# Side-chain replacements in a minibinder against a DUF7736 domain-containing protein

Target sequence: MSRRKEFPLVAVLAVTNGLPEGAICTVVQVQDLLSHMTGNRIFLHQIPRAKDVCGKFLRDQHTWLDNTCPSSEQLADVAKLRRWANAVQKVRGETVKVSVLPGDAYTYMDPIIENAVNIKAAEQAAKEKATAG

Starting sequence of the 77-residue minibinder: SRSGVDPRRIDRLERLMRERLERESVDGIMSRGTPRASLLLALLLDYVLHDGMDLADFADRHGVTDEDLDAMIAILQ

Here is the predicted structure of the unmutated complex.
Amino acid sequence: MSRRKEFPLVAVLAVTNGLPEGAICTVVQVQDLLSHMTGNRIFLHQIPRAKDVCGKFLRDQHTWLDNTCPSSEQLADVAKLRRWANAVQKVRGETVKVSVLPGDAYTYMDPIIENAVNIKAAEQAAKEKATAG
Amino acid sequence: SRSGVDPRRIDRLERLMRERLERESVDGIMSRGTPRASLLLALLLDYVLHDGMDLADFADRHGVTDEDLDAMIAILQ
Repeated sequence: MSRRKEFPLVAVLAVTNGLPEGAICTVVQVQDLLSHMTGNRIFLHQIPRAKDVCGKFLRDQHTWLDNTCPSSEQLADVAKLRRWANAVQKVRGETVKVSVLPGDAYTYMDPIIENAVNIKAAEQAAKEKATAG
Repeated sequence: SRSGVDPRRIDRLERLMRERLERESVDGIMSRGTPRASLLLALLLDYVLHDGMDLADFADRHGVTDEDLDAMIAILQ
């Protein structure tokens, strides 16, 4: 089933390029895009995992996204990054039609369970970093 | 008995959320404080602000301690 809905191009670019939330679009715009694609409500802490999955399928739906990437210089300077995003909008329009993912592409995880898992993983990583120094 | 958290900390966190959230980025919040505090604050933002859950009820349901509240307050200050 391939329901398509329009989303801001800047939200699509943020997902396909793994850009920080807030850099070129709002976090709500990213959440709305990811929730549509996955068929689930995507909580803030679920964004990184959902972005990884959805980014791949956005490129499959719109192959021009494969070559629509900011340079290292643009990534390092938010003003240059925003000008890059605006330039892409002039070529491609302000919205992109986006289909839902195939049914098994995104693994649902309860947001409370995923939050607890993420806390445990981050605390483990921080402990390893502290003892290594 | 109650949730075991200080209602004054609850009130302070609620005020800071209202004052700061329109101007804070999620990335800014997630890069400050301990990972536990940042991830709990992210969950709190979705449930309290988007869903209207009472913050004290959130704290009770998610095992939030006074130490956690202090850490989340520090992120928003």

The site on the target, a DUF7736 domain-containing protein, includes a loop at Pro20 to Gly22, the helical residue Gln31, a stretch from Arg41 to Pro48, and a C-terminal helix bearing Ile112, Asn115, Asn118, Ile119 and Ala122. The starting binder meets it mainly through helix 3, with further contacts from helices 2 and 4.

All structures, and all judgments of whether a replacement strengthens, weakens or maintains binding, are computed rather than measured. Each mutant is made from, and compared with, the working design, meaning the best sequence so far.

## Helix 3 beside target Arg41 and Phe43

The binder replacement Tyr47Leu is predicted to be advantageous and is kept. Tyrosine lies against target Phe43 and Ile112, whereas leucine retains only Phe43, and binder Ala42 now meets target Leu44. The smaller side chain may let the helix settle more comfortably.

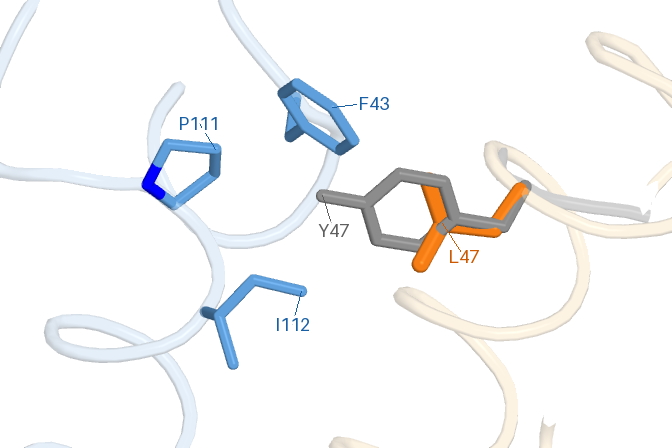
Tyr47Leu is shown with the old side chain in gray, the new one in orange, and target Phe43, Pro111 and Ile112 in blue. Each close-up shows one of several predicted models, with close polar atoms joined by dashes; the text follows the consensus of the predictions, so the two can differ.

Asp51Tyr is predicted to be tolerated, but brings no gain and is not adopted. A salt bridge to target Arg41 gives way to packing against target Phe43. Binder Leu43 and Leu47 gain contacts with target His45 and Ile112, respectively, while binder Asp46 loses a backbone hydrogen bond with Arg41. These changes may offset one another.

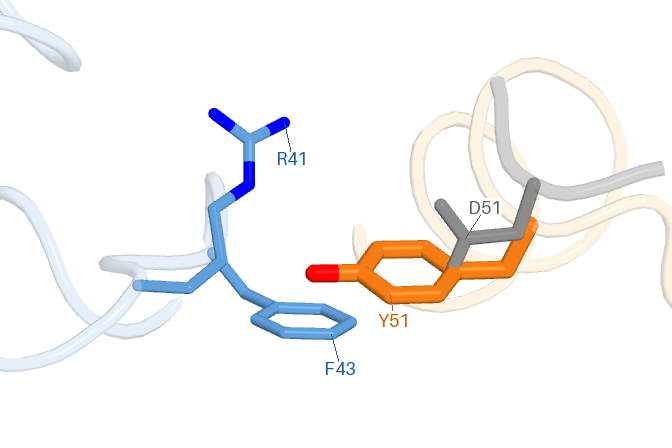
Asp51Tyr is shown beside target Arg41 and Phe43.

The His50Gln mutant outperforms the working design in silico and takes its place. Histidine only grazes target Arg41, and glutamine lightly touches both Arg41 and Gln31. Farther away, binder Val26 gains a backbone hydrogen bond with target Glu21, although some packing is lost, including that of binder Ala42. A flexible amide may suit these polar neighbors better than a ring.

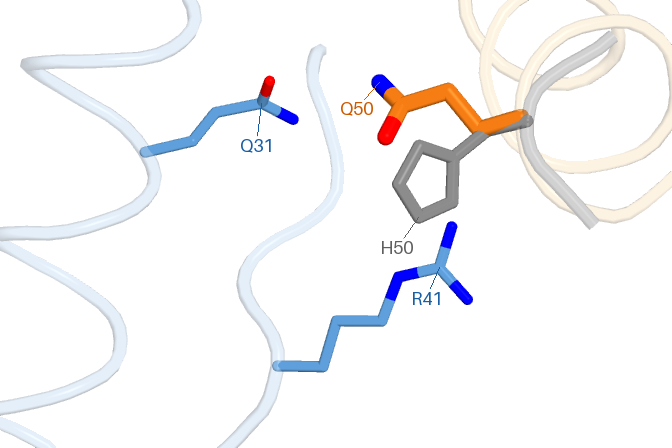
His50Gln appears with target Gln31 and Arg41.

Leu47Ile is predicted to diminish binding, so leucine stays. Both isomers contact target Phe43, but the new Val26 hydrogen bond disappears and binder Asp27 approaches the like-charged target Glu21. Branching at the beta carbon may alter how the binder sits.

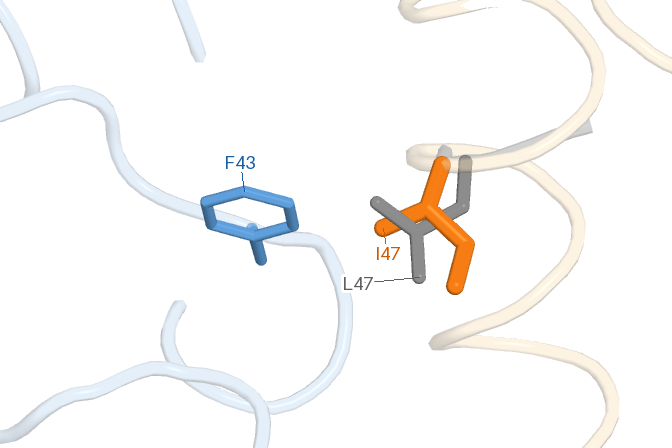
Leu47Ile is drawn next to target Phe43.

## Facing the target's C-terminal helix

Leu43His is predicted to be severely damaging and is discarded. Binder Leu43 rests against target Phe43 and Asn115, whereas the mutant cannot be placed reliably on the target. A polar, planar ring is probably a poor substitute for an aliphatic side chain here.

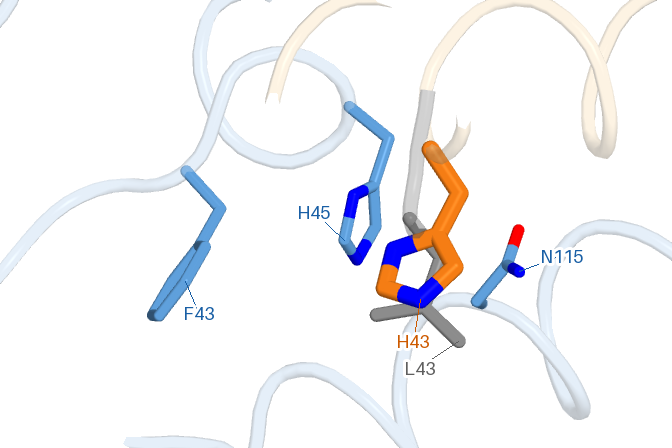
Leu43His is shown among target Phe43, His45 and Asn115.

The Pro35Phe mutant is predicted to bind far more weakly, and proline is retained. Proline contacts target Ala122, but with phenylalanine the binding arrangement becomes uncertain. The bulky ring may not fit, or the helix may depend on proline's restricted backbone.

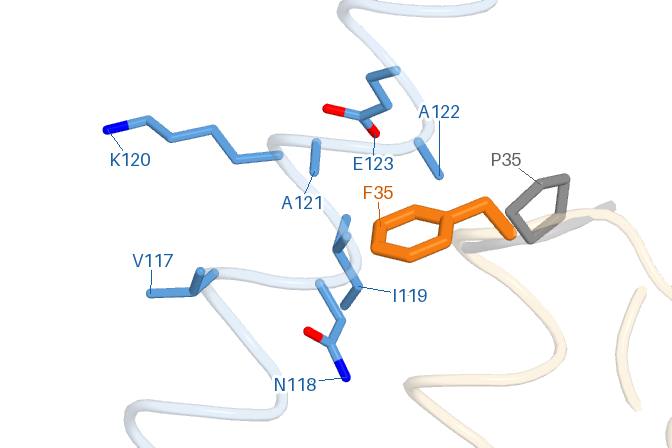
Pro35Phe, superimposed on the earlier design's pose, is shown by target residues Val117 to Glu123.

## Along helices 2 and 3

Asp27Leu leaves predicted binding about the same and is set aside. Aspartate skims target Pro20 and Glu21, while leucine packs against target Glu21, Val27 and Leu44. Binder Val26, however, loses both its hydrogen bond to Glu21 and its contact with that same Leu44, suggesting that one residue gains at its neighbor's expense.

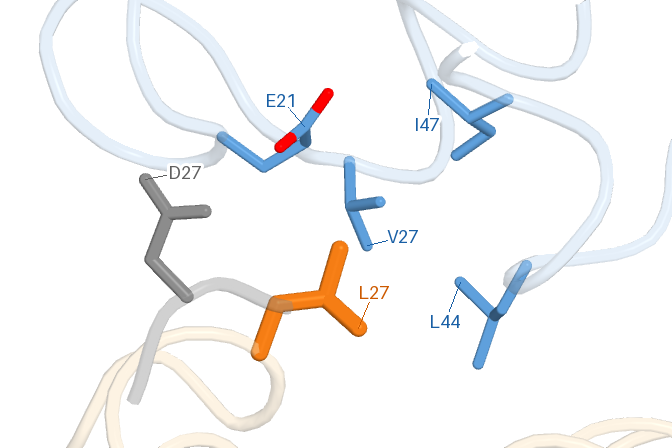
Asp27Leu is shown with target Glu21, Val27, Leu44 and Ile47, the old binder overlaid on the new pose.

Asp51Pro underperforms badly in silico and is dropped. The salt bridge to target Arg41 vanishes, proline finds no lasting contact, and the binder shifts. Since tyrosine gives up the same bridge without penalty, the likelier cause is distortion of helix 3 by proline, which lacks a backbone amide hydrogen.

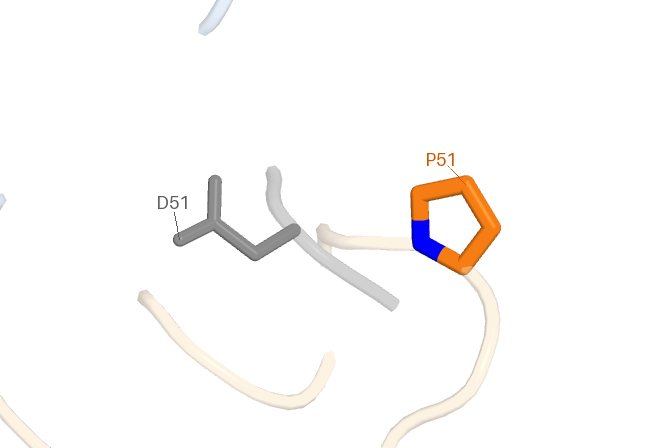
Asp51Pro is shown with the old binder overlaid on the new pose.

Leu39Ile is predicted to diminish binding sharply and is rejected. Leucine packs against target Asn118 and Ile119 and makes a backbone hydrogen bond with Asn115; the mutant yields no dependable complex. Because the isomers share size and hydrophobic character, shape appears to matter here.

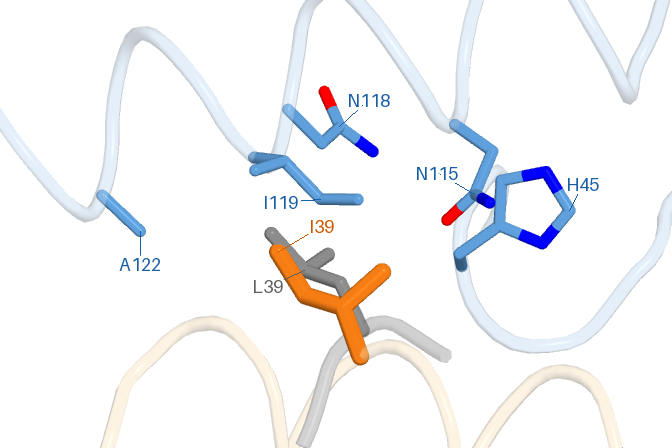
Leu39Ile appears with target His45, Asn115, Asn118, Ile119 and Ala122.

The binder replacement Leu44Ala is predicted to boost binding and joins the working design. Neither side chain touches the target consistently, and binder Arg36 loses its packing against target Ile119. The contacts do not explain the improvement.

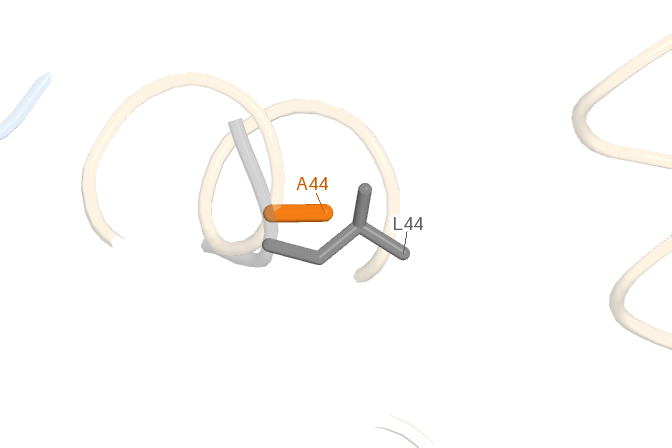
The binder's Leu44Ala replacement is shown in close-up.

Arg36Lys is predicted to be neutral, so arginine remains. Arginine now only brushes target Ile119 and Glu123, and lysine restores packing against Ile119. Together with the preceding mutant, this suggests that the contact contributes little from this position.

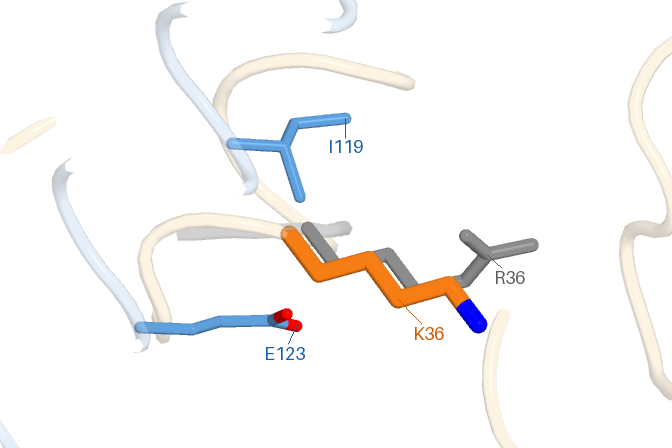
Arg36Lys is drawn with target Ile119 and Glu123.

Asp46Tyr is predicted to be highly damaging and is not kept. Aspartate hydrogen-bonds to target Gln31 and the backbone of target Leu44, while lying against target Phe43 and Leu44. With tyrosine, no trustworthy placement emerges. A large ring probably cannot reproduce the compact carboxylate's hydrogen bonds.

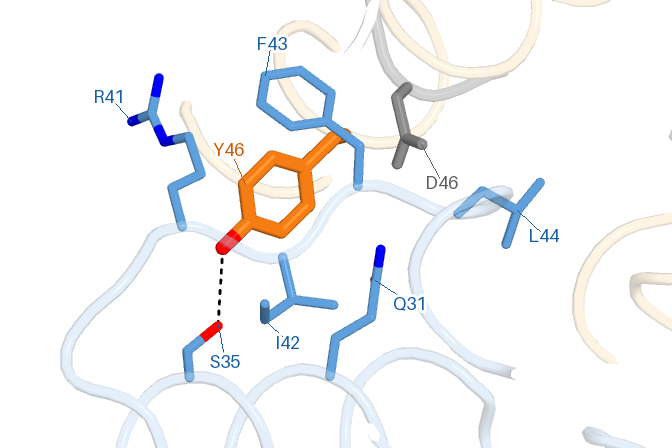
Asp46Tyr is shown amid target Gln31, Ser35 and Arg41 to Leu44.

## The loop before helix 2 and the face of helix 3

The Glu24Ala mutant is predicted to bind more tightly and becomes the working design. Glutamate makes only glancing contact with target Glu21, Gly22 and Val27, whereas alanine forms a backbone-to-backbone hydrogen bond with Gly22. Removing a long acidic side chain near Glu21 may allow the main chains to approach.

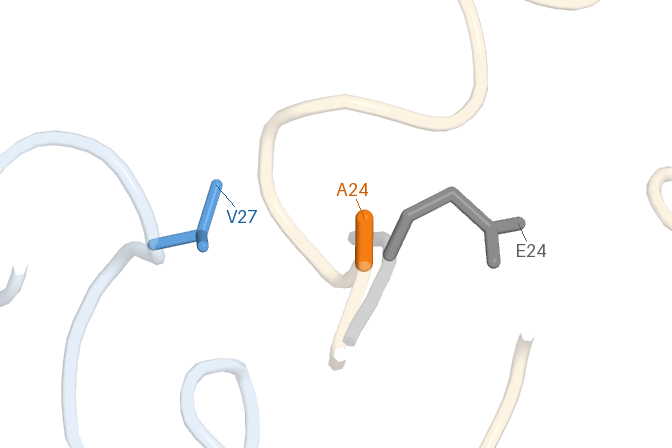
Glu24Ala is shown near target Val27.

Asp51Glu performs about as well as the working design in silico and is not carried forward. Glutamate preserves the salt bridge to target Arg41 and adds packing against it, while binder Ser25 loses contact with target Glu21. The extra methylene seems easily accommodated.

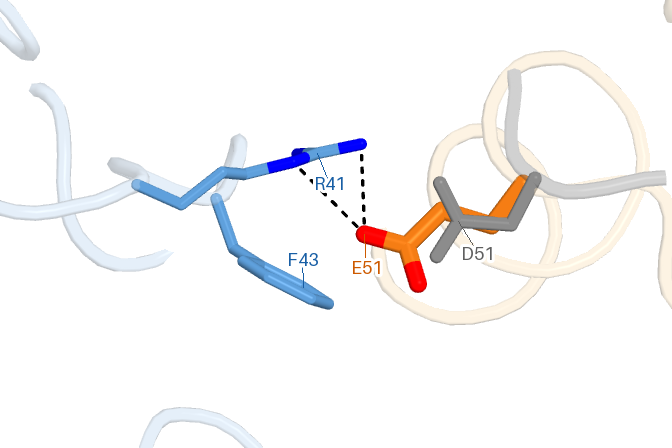
Asp51Glu appears beside target Arg41 and Phe43.

With Asp46Met, the binder is predicted to bind much more weakly, so aspartate stays. The mutant has no well-defined position on the target. Methionine is flexible but probably cannot replace the hydrogen bonds to target Gln31 and the target Leu44 backbone.

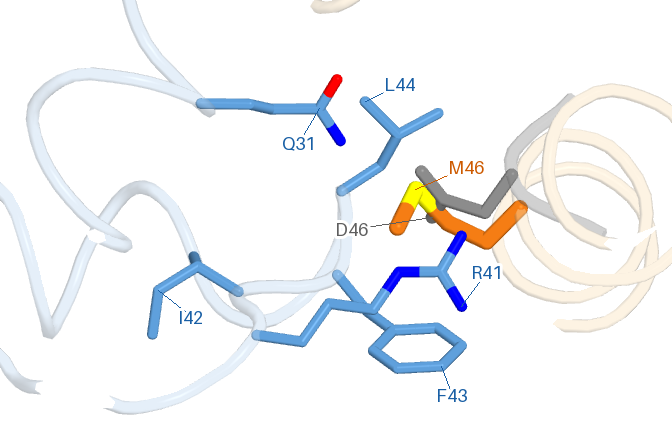
Asp46Met is drawn with target Gln31 and Arg41 to Leu44.

Glu22Ala is predicted to be tolerated without benefit and is left out. Glutamate skirts target Gly22, Cys25, Thr26 and Val27, and alanine keeps just a faint contact with Thr26. Unlike the shortening at position 24, this one brings no new hydrogen bond, which may account for the difference.

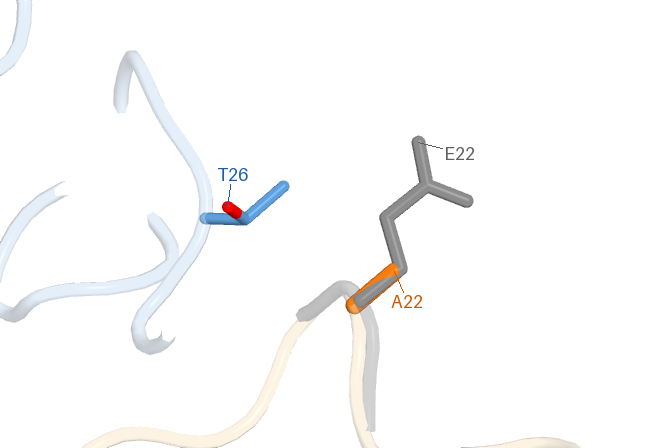
Glu22Ala is shown near target Thr26.

Asp46Glu underperforms in silico and is not adopted. Glutamate keeps aspartate's hydrogen bonds and adds a salt bridge to target Arg41. Yet binder Gln50 loses the hydrogen bond it now makes to target Gln31, binder Leu43 leaves target Ile112, and binder Asp27 nears the negative charge of target Glu21. The longer side chain apparently disturbs the surrounding fit.

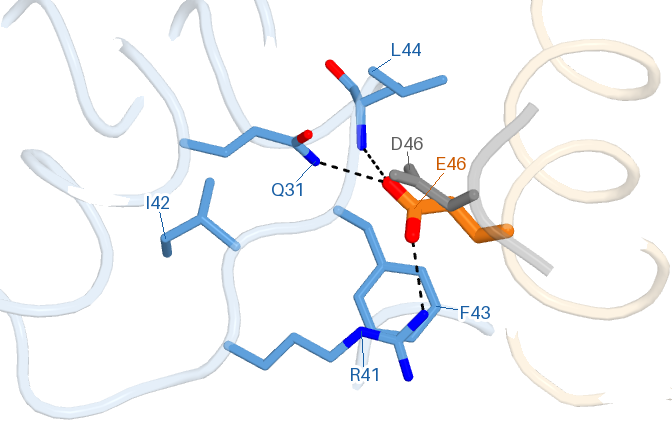
Asp46Glu appears with target Gln31 and Arg41 to Leu44.

Asp51Ile makes little difference to predicted binding, and the working design stands. Isoleucine trades the salt bridge with target Arg41 for contact with target Phe43, much as tyrosine does. Binder Asp46 pairs with Arg41 instead, possibly compensating.

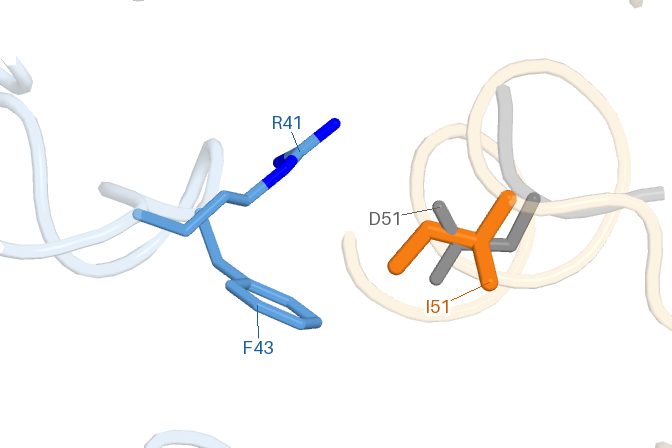
Asp51Ile is drawn beside target Arg41 and Phe43.

Leu43Val is predicted to diminish binding greatly and is discarded. Leucine spans target Phe43, Ile112 and Asn115, but valine reaches only Asn115, and binder Val26 loses its contact with target Leu44. Valine seems too short to bridge these parts of the site.

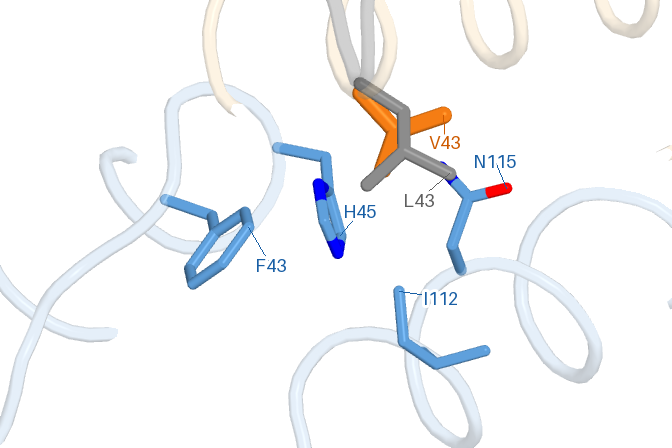
Leu43Val is shown among target Phe43, His45, Ile112 and Asn115.

## The assembled interface

The best design overall combines Tyr47Leu, His50Gln, Leu44Ala and Glu24Ala. It far outperforms the starting design in silico, and its interface is modelled with confidence.

Final sequence: SRSGVDPRRIDRLERLMRERLERASVDGIMSRGTPRASLLLALALDLVLQDGMDLADFADRHGVTDEDLDAMIAILQ

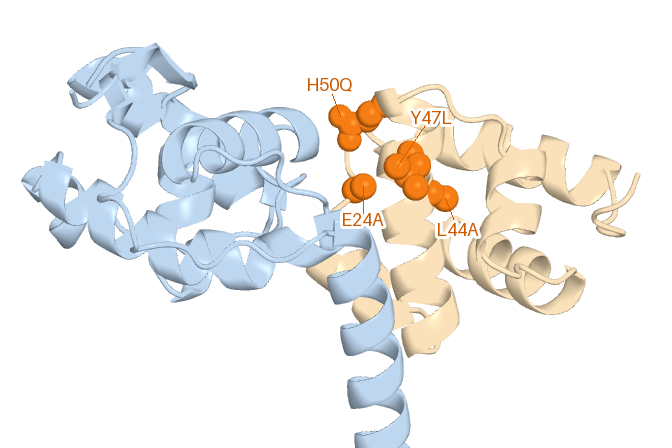
The final complex is shown with the target in pale blue, the binder in pale orange, and the side chains that differ from the start as orange spheres.

The predictions favor a binder anchored by closely fitted side chains on helix 3. Leu39 lies against the target's C-terminal helix, Leu43 links that helix to target Phe43, and Leu47 also meets Phe43. Pro35 sits against target Ala122, and the short carboxylate of Asp46 engages target Gln31 and the target Leu44 backbone.

Around this core, the predictions favor glutamine at binder position 50, hydrogen-bonded to Gln31, and alanine at positions 24 and 44. Binder Ala24 and Val26 hold the target loop through backbone hydrogen bonds, and Val26 also packs against target Leu44, Ile47 and Pro48. Binder positions 22, 27 and 36 each accept the replacement tried, and position 51 accepts acidic or hydrophobic side chains.

The choices to avoid, on these predictions, are beta-branched residues at binder positions 39, 43 and 47, histidine at 43, phenylalanine at 35, longer or uncharged side chains at 46, and proline at 51.